Recognition of HPr by a nanobody

The starting design is a nanobody modelled against the phosphocarrier protein HPr from Desulfovibrionales.

Target sequence: MDTQTNVSETQRQYLTRRVCVVNELGLHARPAARLAQEAQKFSSRILLKAGAQEVDAKSILDILTLAARNGCGLEIMASGEDAAQAVEHLARLFRTKFQEG

Starting binder sequence: EVQLLESGGGEVQPGGSLRLSCAASGFTSGYSVESWYRQAPGKQREWVSTIFSGGDTFYAESVKGRFTISRDNAKNTLYLQMSSLRAEDTAVYYCAKLVFPGDGIGSPGPPKLYWGQGTLVTVKP

Backbone model:
């Protein structure tokens, strides 16, 4: 209640997009690396949310800690001048399986 | 006990080179992912480069072509060769290691992330 208000009050306004991990092996080493590299091209702060866990989308090791498997739903959260472009670009990566088969 | 110990930081002129080292001890063999991160004064820590156990390497766009990550398995040491250094590369550089339980991704437990203490790199303006 009141503690939730403090967390919400201190957070930036984020654009969000729900995505799904459709890679058979999940968000493993190569997809995680490509996600971090592409996220770094944007100036926005970008997070990935899986349930209560939020990680920095620009950090390979943070992404890997999610251990997101095939079928896992995630939210892409971006805040900044290019947030809309970032969300669209990164959502496309999820849809195209990070260019894996 | 596990340890990651960075060394090799120092002051350098723009355009100069440094090689950072990160000696790892106390880790059991298994699947892991090793990285360099950096934190400039007043900024959040940012990813720099990663090497996977199989040898694949990845770099942040800001350092591609200037930095090279490598590993000496016999010495259990991670390296970052930095060249063409710029003032914006000034930061404390951290070694990080993500260790998966068992022998790979998809093992039943969560992976564990370990950090070194950092080594300061100062590129003079």
């Amino acid at each position: 209640m009141d503690t939730q208000t403090n967390v919400s009050e201190t957070q930036r306004q984020y654009l969000t997009r729900r995505v799904c991990v459709v890679n058979e092996l999940g968000l493993h080493a190569r997809p995680a690396a490509r996600l971090a590299q592409e996220a770094q091209k944007f100036s926005s702060r970008i997070l990935l949310k899986a349930g209560a866990q939020e990680v920095d989308a620009k950090s390979i090791l943070d992404i890997l800690t999610l251990a997101a498997r095939n079928g896992c739903g995630l939210e892409i959260m971006a805040s900044g001048e290019d947030a809309a472009q970032a969300v669209e670009h990164l959502a496309r990566l999820f849809r195209t399986k990070f260019q894996e088969g | 006990e596990v340890q990651l110990l960075e060394s090799g930081g120092g002051e350098v002129q723009p355009g100069g080179s440094l090689r950072l080292s990160c000696a790892a001890s106390g880790f059991t063999s298994g699947y892991s992912v090793e990285s360099w991160y950096r934190q400039a004064p007043g900024k959040q820590r940012e990813w720099v480069s990663t090497i996977f156990s199989g040898g694949d390497t990845f770099y942040a766009e800001s350092v591609k072509g200037r930095f090279t990550i490598s590993r000496d398995n016999a010495k259990n040491t991670l390296y970052l060769q930095m060249s063409s250094l710029r003032a914006e590369d000034t930061a404390v550089y951290y070694c990080a290691k993500l260790v998966f339980p068992g022998d790979g991704i998809g093992s039943p437990g969560p992976p564990k992330l370990y950090w070194g203490q950092g080594t300061l790199v100062t590129v003079k303006p």

Numbering is sequential along each chain and follows no antibody scheme. Binder residues V33, S35, Y37, L98 and L113 gather around the helical L61 of the target, with V33 and L98 also reaching target L64. In the binder's framework, Y37 hydrogen-bonds to target S59 and the L61 backbone, while W47 lies against target A36, Q37, Q40 and I60. In CDR2, T50, F52 and F58 meet target I60, A29 and A33, respectively.

Every structure and every effect on binding described here is computed rather than measured. Each mutant is built on the running best and compared with it.

1. With P111Y in place, the binder is predicted to match the running best. P111, in CDR3, only grazes target L64 and T65, whereas the tyrosine rests on both and reaches target A67. The larger ring finds room, but its added contact brings no evident advantage, and the swap is not kept.

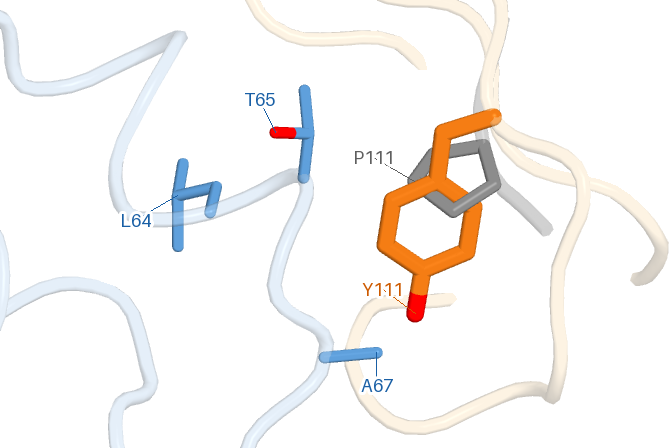
P111Y beside target L64, T65 and A67, with the old side chain gray, the new one orange and the target's residues blue. Here and below, any dashes link polar atoms that lie close in one sampled model; the text counts only contacts that most of the models share.

2. With L98R+I105L in place, predicted binding falls steeply. In CDR3, L98 covers target L61 and L64, while I105 just brushes target H28. The mutant has no reliable pose and is discarded. Burying a charge against two leucines is the likelier cause, although the swaps are not tested separately.

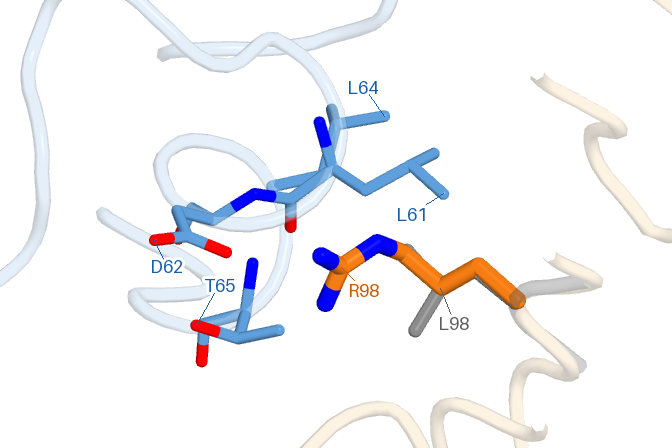
L98R near target L61, D62, L64 and T65, with the mutant overlaid on the earlier pose.

3. Mutant: L113F; predicted classification: affinity-neutral. The CDR3 leucine touches target L61, and phenylalanine keeps that contact while extending to target D62 and T65. This position seems to accept a larger hydrophobic group without rewarding it, and leucine stays.

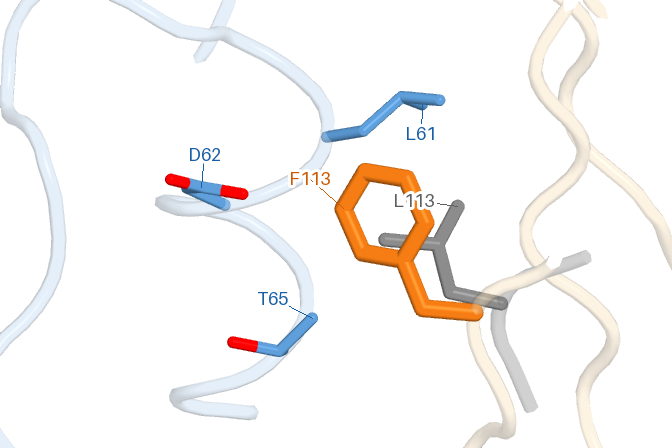
L113F beside target L61, D62 and T65.

4. With S35F+D56W in place, the binder is expected to perform about as well as the running best. Position 35, in CDR1, remains on target L61, and in CDR2 the tryptophan lies against target R30, which the aspartate hardly reaches. Binder Y31 and F58 gain contacts with target A29 and I60, respectively. However, binder V33 leaves target L61, and binder Y37 loses its hydrogen bonds to target S59 and L61. Gains and losses may cancel, and neither swap is kept.

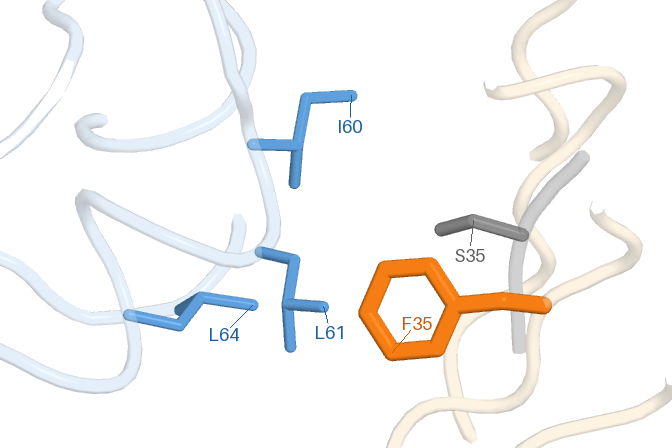
S35F beside target I60, L61 and L64.

5. With G30S+Y59H in place, predicted binding rises. Position 30, in CDR1, has no lasting contact with the target as either glycine or serine. Position 59, in CDR2, makes a backbone hydrogen bond to target Q37 both before and after. The contacts thus do not explain the gain, and this mutant alone cannot assign it to either swap. Both are carried forward in the new running best.

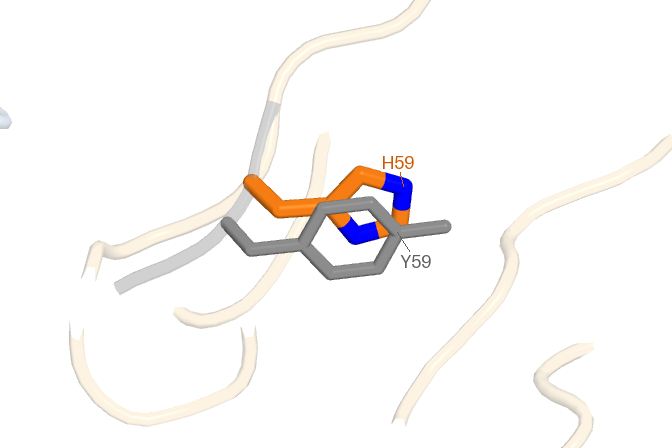
Y59H, with no target residue close enough to be drawn.

6. Mutant: F58L; predicted classification: strongly affinity-reducing. The CDR2 phenylalanine spans target R30 and A33, but leucine holds only A33. Binder W47 also loses its contact with target A36 and its backbone hydrogen bond to target Q40, and binder F52 leaves target L64. The broad ring may help seat its neighbours on the target's helices, and it is retained.

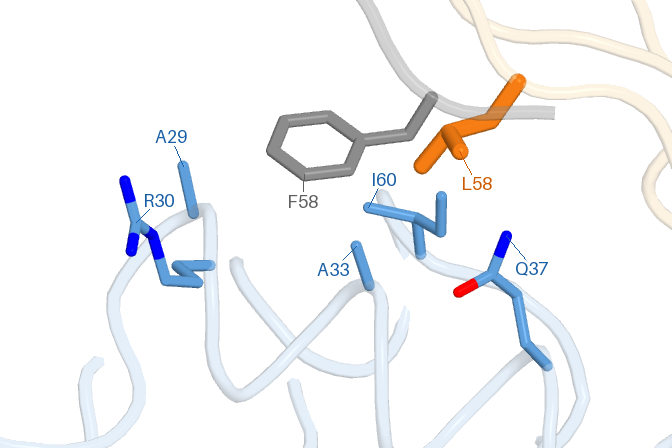
F58L beside target A29, R30, A33, Q37 and I60.

7. With H59Y in place, the binder is predicted to underperform the running best. This reversal restores the original tyrosine while leaving binder S30, so it isolates a benefit from histidine. The backbone hydrogen bond to target Q37 persists with either side chain, which leaves the preference unexplained. Histidine stays.

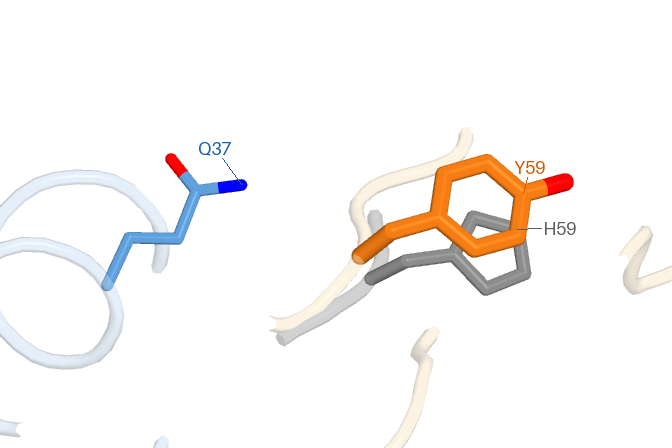
H59Y beside target Q37.

8. With T50W in place, computed binding drops sharply. The small CDR2 threonine sits against target I60, and with tryptophan there the binder cannot be placed with confidence. The indole is probably too bulky for a site shared with binder W47 and F52. The swap is rejected.

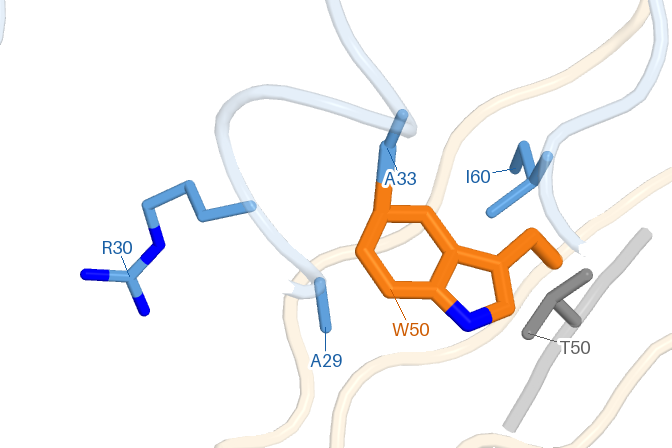
T50W beside target A29, R30, A33 and I60.

9. Mutant: S35R+L98H; predicted classification: strongly affinity-reducing. Binder S35 and L98 both touch target L61, and L98 also covers target L64 and T65. No dependable pose emerges for the mutant, which is dropped. Charged and polar groups around a target leucine would plausibly give up water without finding partners, though either swap could be responsible.

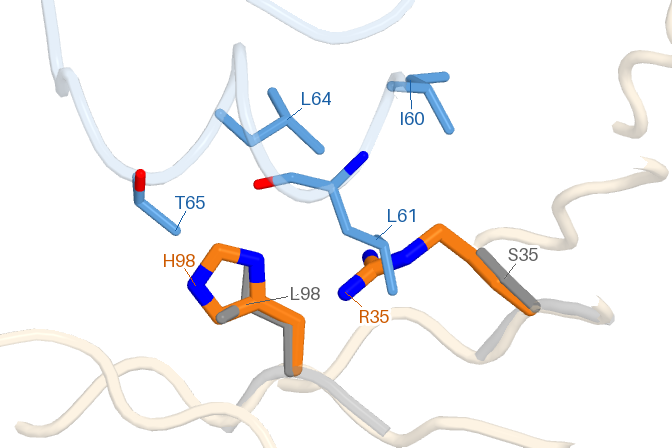
S35R+L98H near target I60, L61, L64 and T65, with the mutant overlaid on the earlier pose.

10. With L98I in place, the binder is expected to fall far short of the running best. Isoleucine meets the same target residues as leucine: L61, L64 and T65. Around it, binder F100 gains target L64 and binder P111 gains target T65, but binder F52 loses target I60 and L64, and binder F58 loses target R30. Branching closer to the backbone may shift the fit toward CDR3 at the expense of CDR2. Leucine is retained.

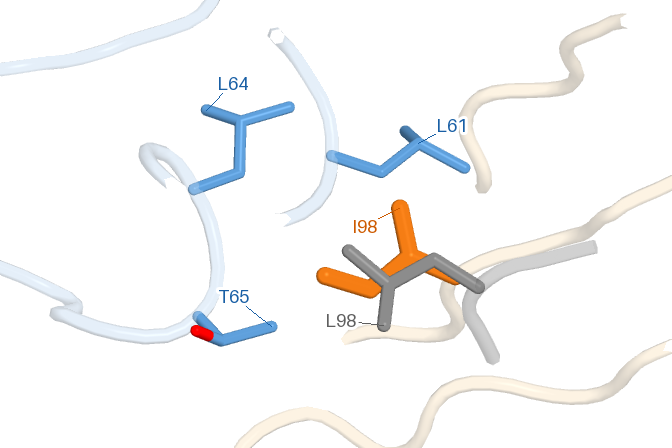
L98I beside target L61, L64 and T65.

11. With S35T+A96Y in place, modelled binding falls markedly. Binder S35 rests on target L61, which A96, at the base of CDR3, only skims. The mutant lacks a trustworthy pose and is set aside. Since position 35 accepts phenylalanine in mutant 4, crowding by the new tyrosine is a reasonable suspect, although the branched shape of threonine may also matter.

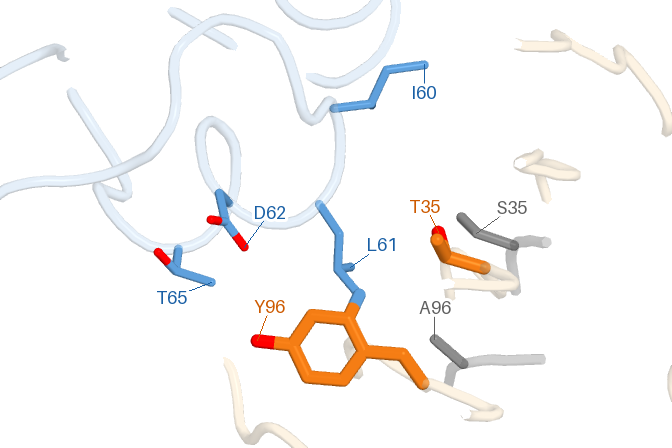
S35T+A96Y beside target I60, L61, D62 and T65.

12. Mutant: L98F; predicted classification: strongly affinity-reducing. Leucine fits against target L61, L64 and T65, whereas phenylalanine leaves the binder's placement uncertain and is not kept. Together with L98I, this suggests that hydrophobicity is not enough here and that the side chain must also have a suitable shape.

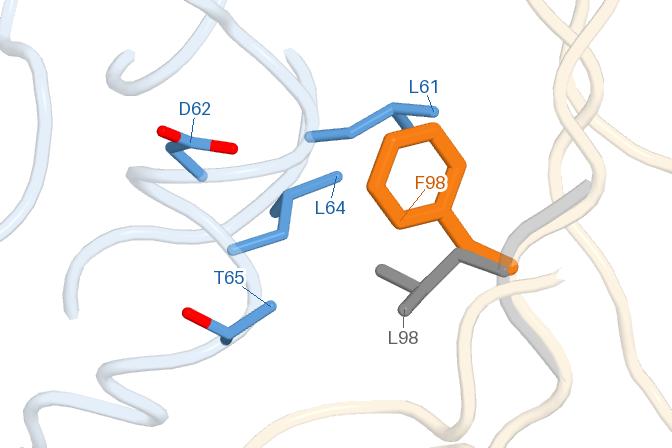
L98F near target L61, D62, L64 and T65, with the mutant overlaid on the earlier pose.

13. With F58N in place, the binder is predicted to trail the running best by a wide margin. The ring lying on target R30 and A33 gives way to a small amide, and no convincing pose remains. Asparagine is probably too short and polar to cover the alanine and the aliphatic stem of the arginine. Phenylalanine stays.

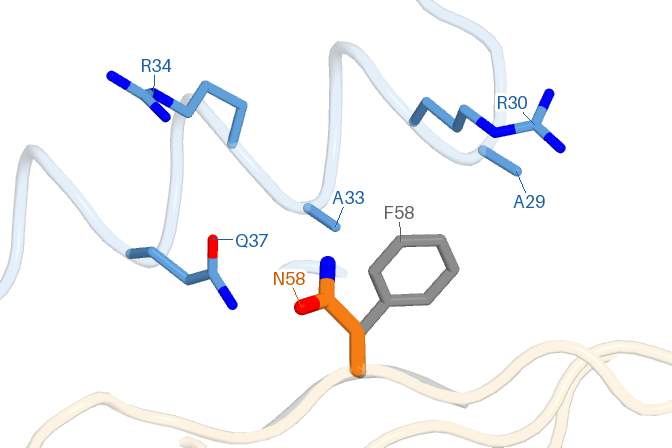
F58N near target A29, R30, A33, R34 and Q37, with the mutant overlaid on the earlier pose.

14. With F52I+F58A in place, predicted binding falls. Binder F52 reaches target A29, I60 and L64, of which isoleucine keeps only A29. At position 58, packing against target R30 and A33 dwindles to a faint touch on target A33 and Q37. Lost aromatic surface probably accounts for the decline, though the contacts do not show why it is milder than with F58L. Neither swap is kept.

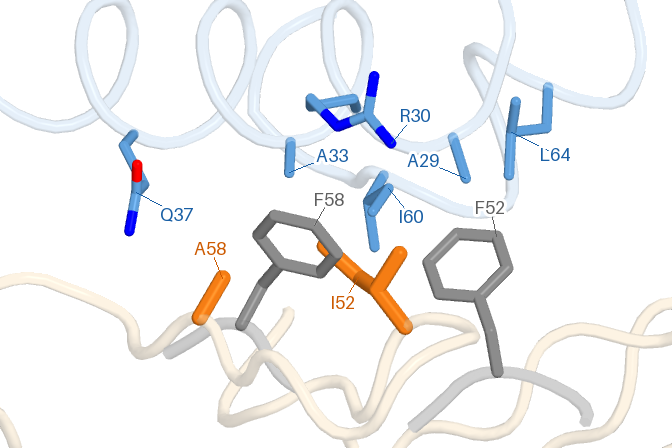
F52I+F58A beside target A29, R30, A33, Q37, I60 and L64.

15. Mutant: T50L+F52I; predicted classification: affinity-neutral. Leucine at position 50 keeps the threonine's contact with target I60 and adds target L61. Isoleucine at position 52 gives up target I60 and L64 and scarcely reaches target A29, while binder V33 leaves target L61. The leucine may make up for the missing ring, or that ring may contribute little. The running best is unchanged.

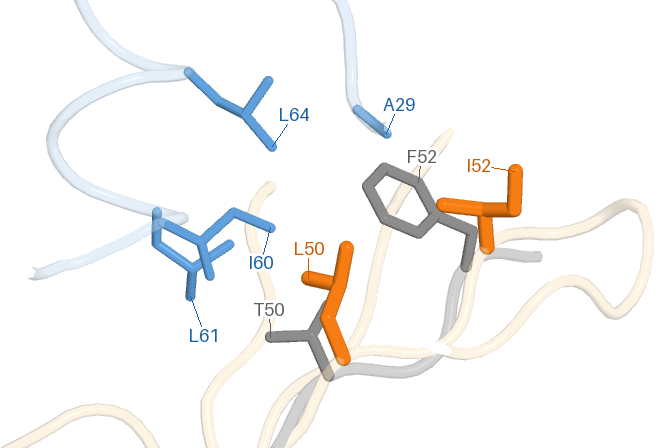
T50L+F52I beside target A29, I60, L61 and L64.

16. With D103G in place, the binder is predicted to outbind the running best by a wide margin. Neither aspartate nor glycine at this CDR3 position keeps a steady hold on the target, but binder P111 now settles on target T65. The effect appears indirect: glycine may let the loop adopt a better conformation, or removing the negative charge may help. The swap is carried forward in the new running best.

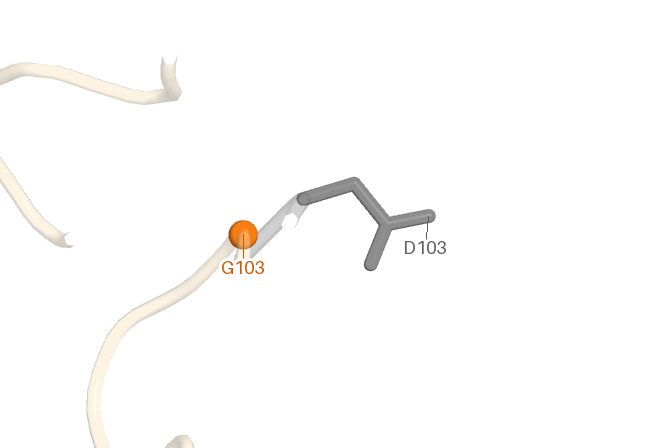
D103G, with no target residue close enough to be drawn.

17. With L98M+L113R in place, computed binding stays level. Methionine preserves the contacts of binder L98 with target L61 and T65, perhaps because its flexible chain can follow leucine's outline. Arginine at position 113 stays on target L61 and adds a salt bridge to target D62, while binder E61 gains a contact with target Q37. The cost of desolvating the charges may offset the bridge, or the swaps may offset each other. Neither is kept.

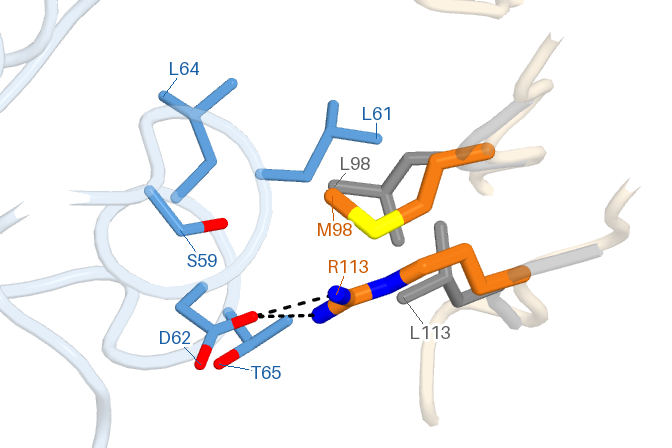
L98M+L113R beside target S59, L61, D62, L64 and T65.

The best design overall is mutant 16, which carries G30S+Y59H+D103G and is predicted to bind far better than the starting design.

Final binder sequence: EVQLLESGGGEVQPGGSLRLSCAASGFTSSYSVESWYRQAPGKQREWVSTIFSGGDTFHAESVKGRFTISRDNAKNTLYLQMSSLRAEDTAVYYCAKLVFPGGGIGSPGPPKLYWGQGTLVTVKP

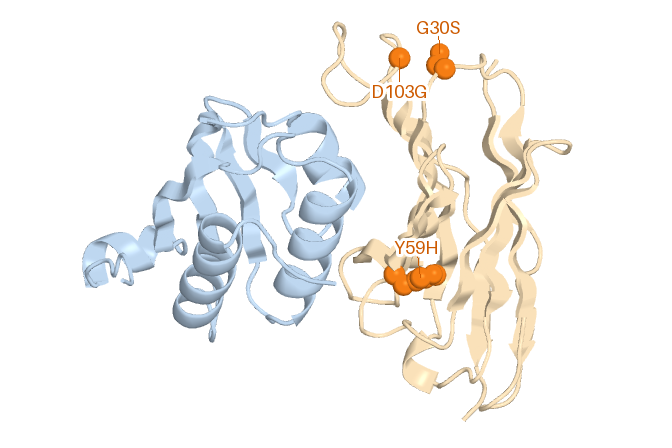
The whole final complex, with the target pale blue, the binder pale orange and the side chains changed by G30S+Y59H+D103G as orange spheres.

The final interface is modelled with confidence and keeps the original cluster around target L61. In CDR3, I105 now rests on target L64, P111 rests on target T65, and G106 makes a backbone hydrogen bond to target R69.

The predictions favor a binder that fits closely around the hydrophobic patch of target I60, L61 and L64. Binder position 98 needs leucine, or perhaps methionine, and position 58 does best with phenylalanine over target R30 and A33. Position 50 suits threonine and, alongside F52I, accepts leucine. Binder Y37 and W47 supply packing and hydrogen bonds from the framework, although neither is varied. Histidine at 59 and glycine at 103 are favored for reasons their direct contacts do not reveal, while larger side chains at 111 and 113 add contact without predicted gain. The predictions argue against isoleucine or phenylalanine at 98, tryptophan at 50 and smaller side chains at 58. Less certainly, because the evidence comes from paired swaps, they also disfavor tyrosine at 96, arginine at 35, and arginine or histidine at 98.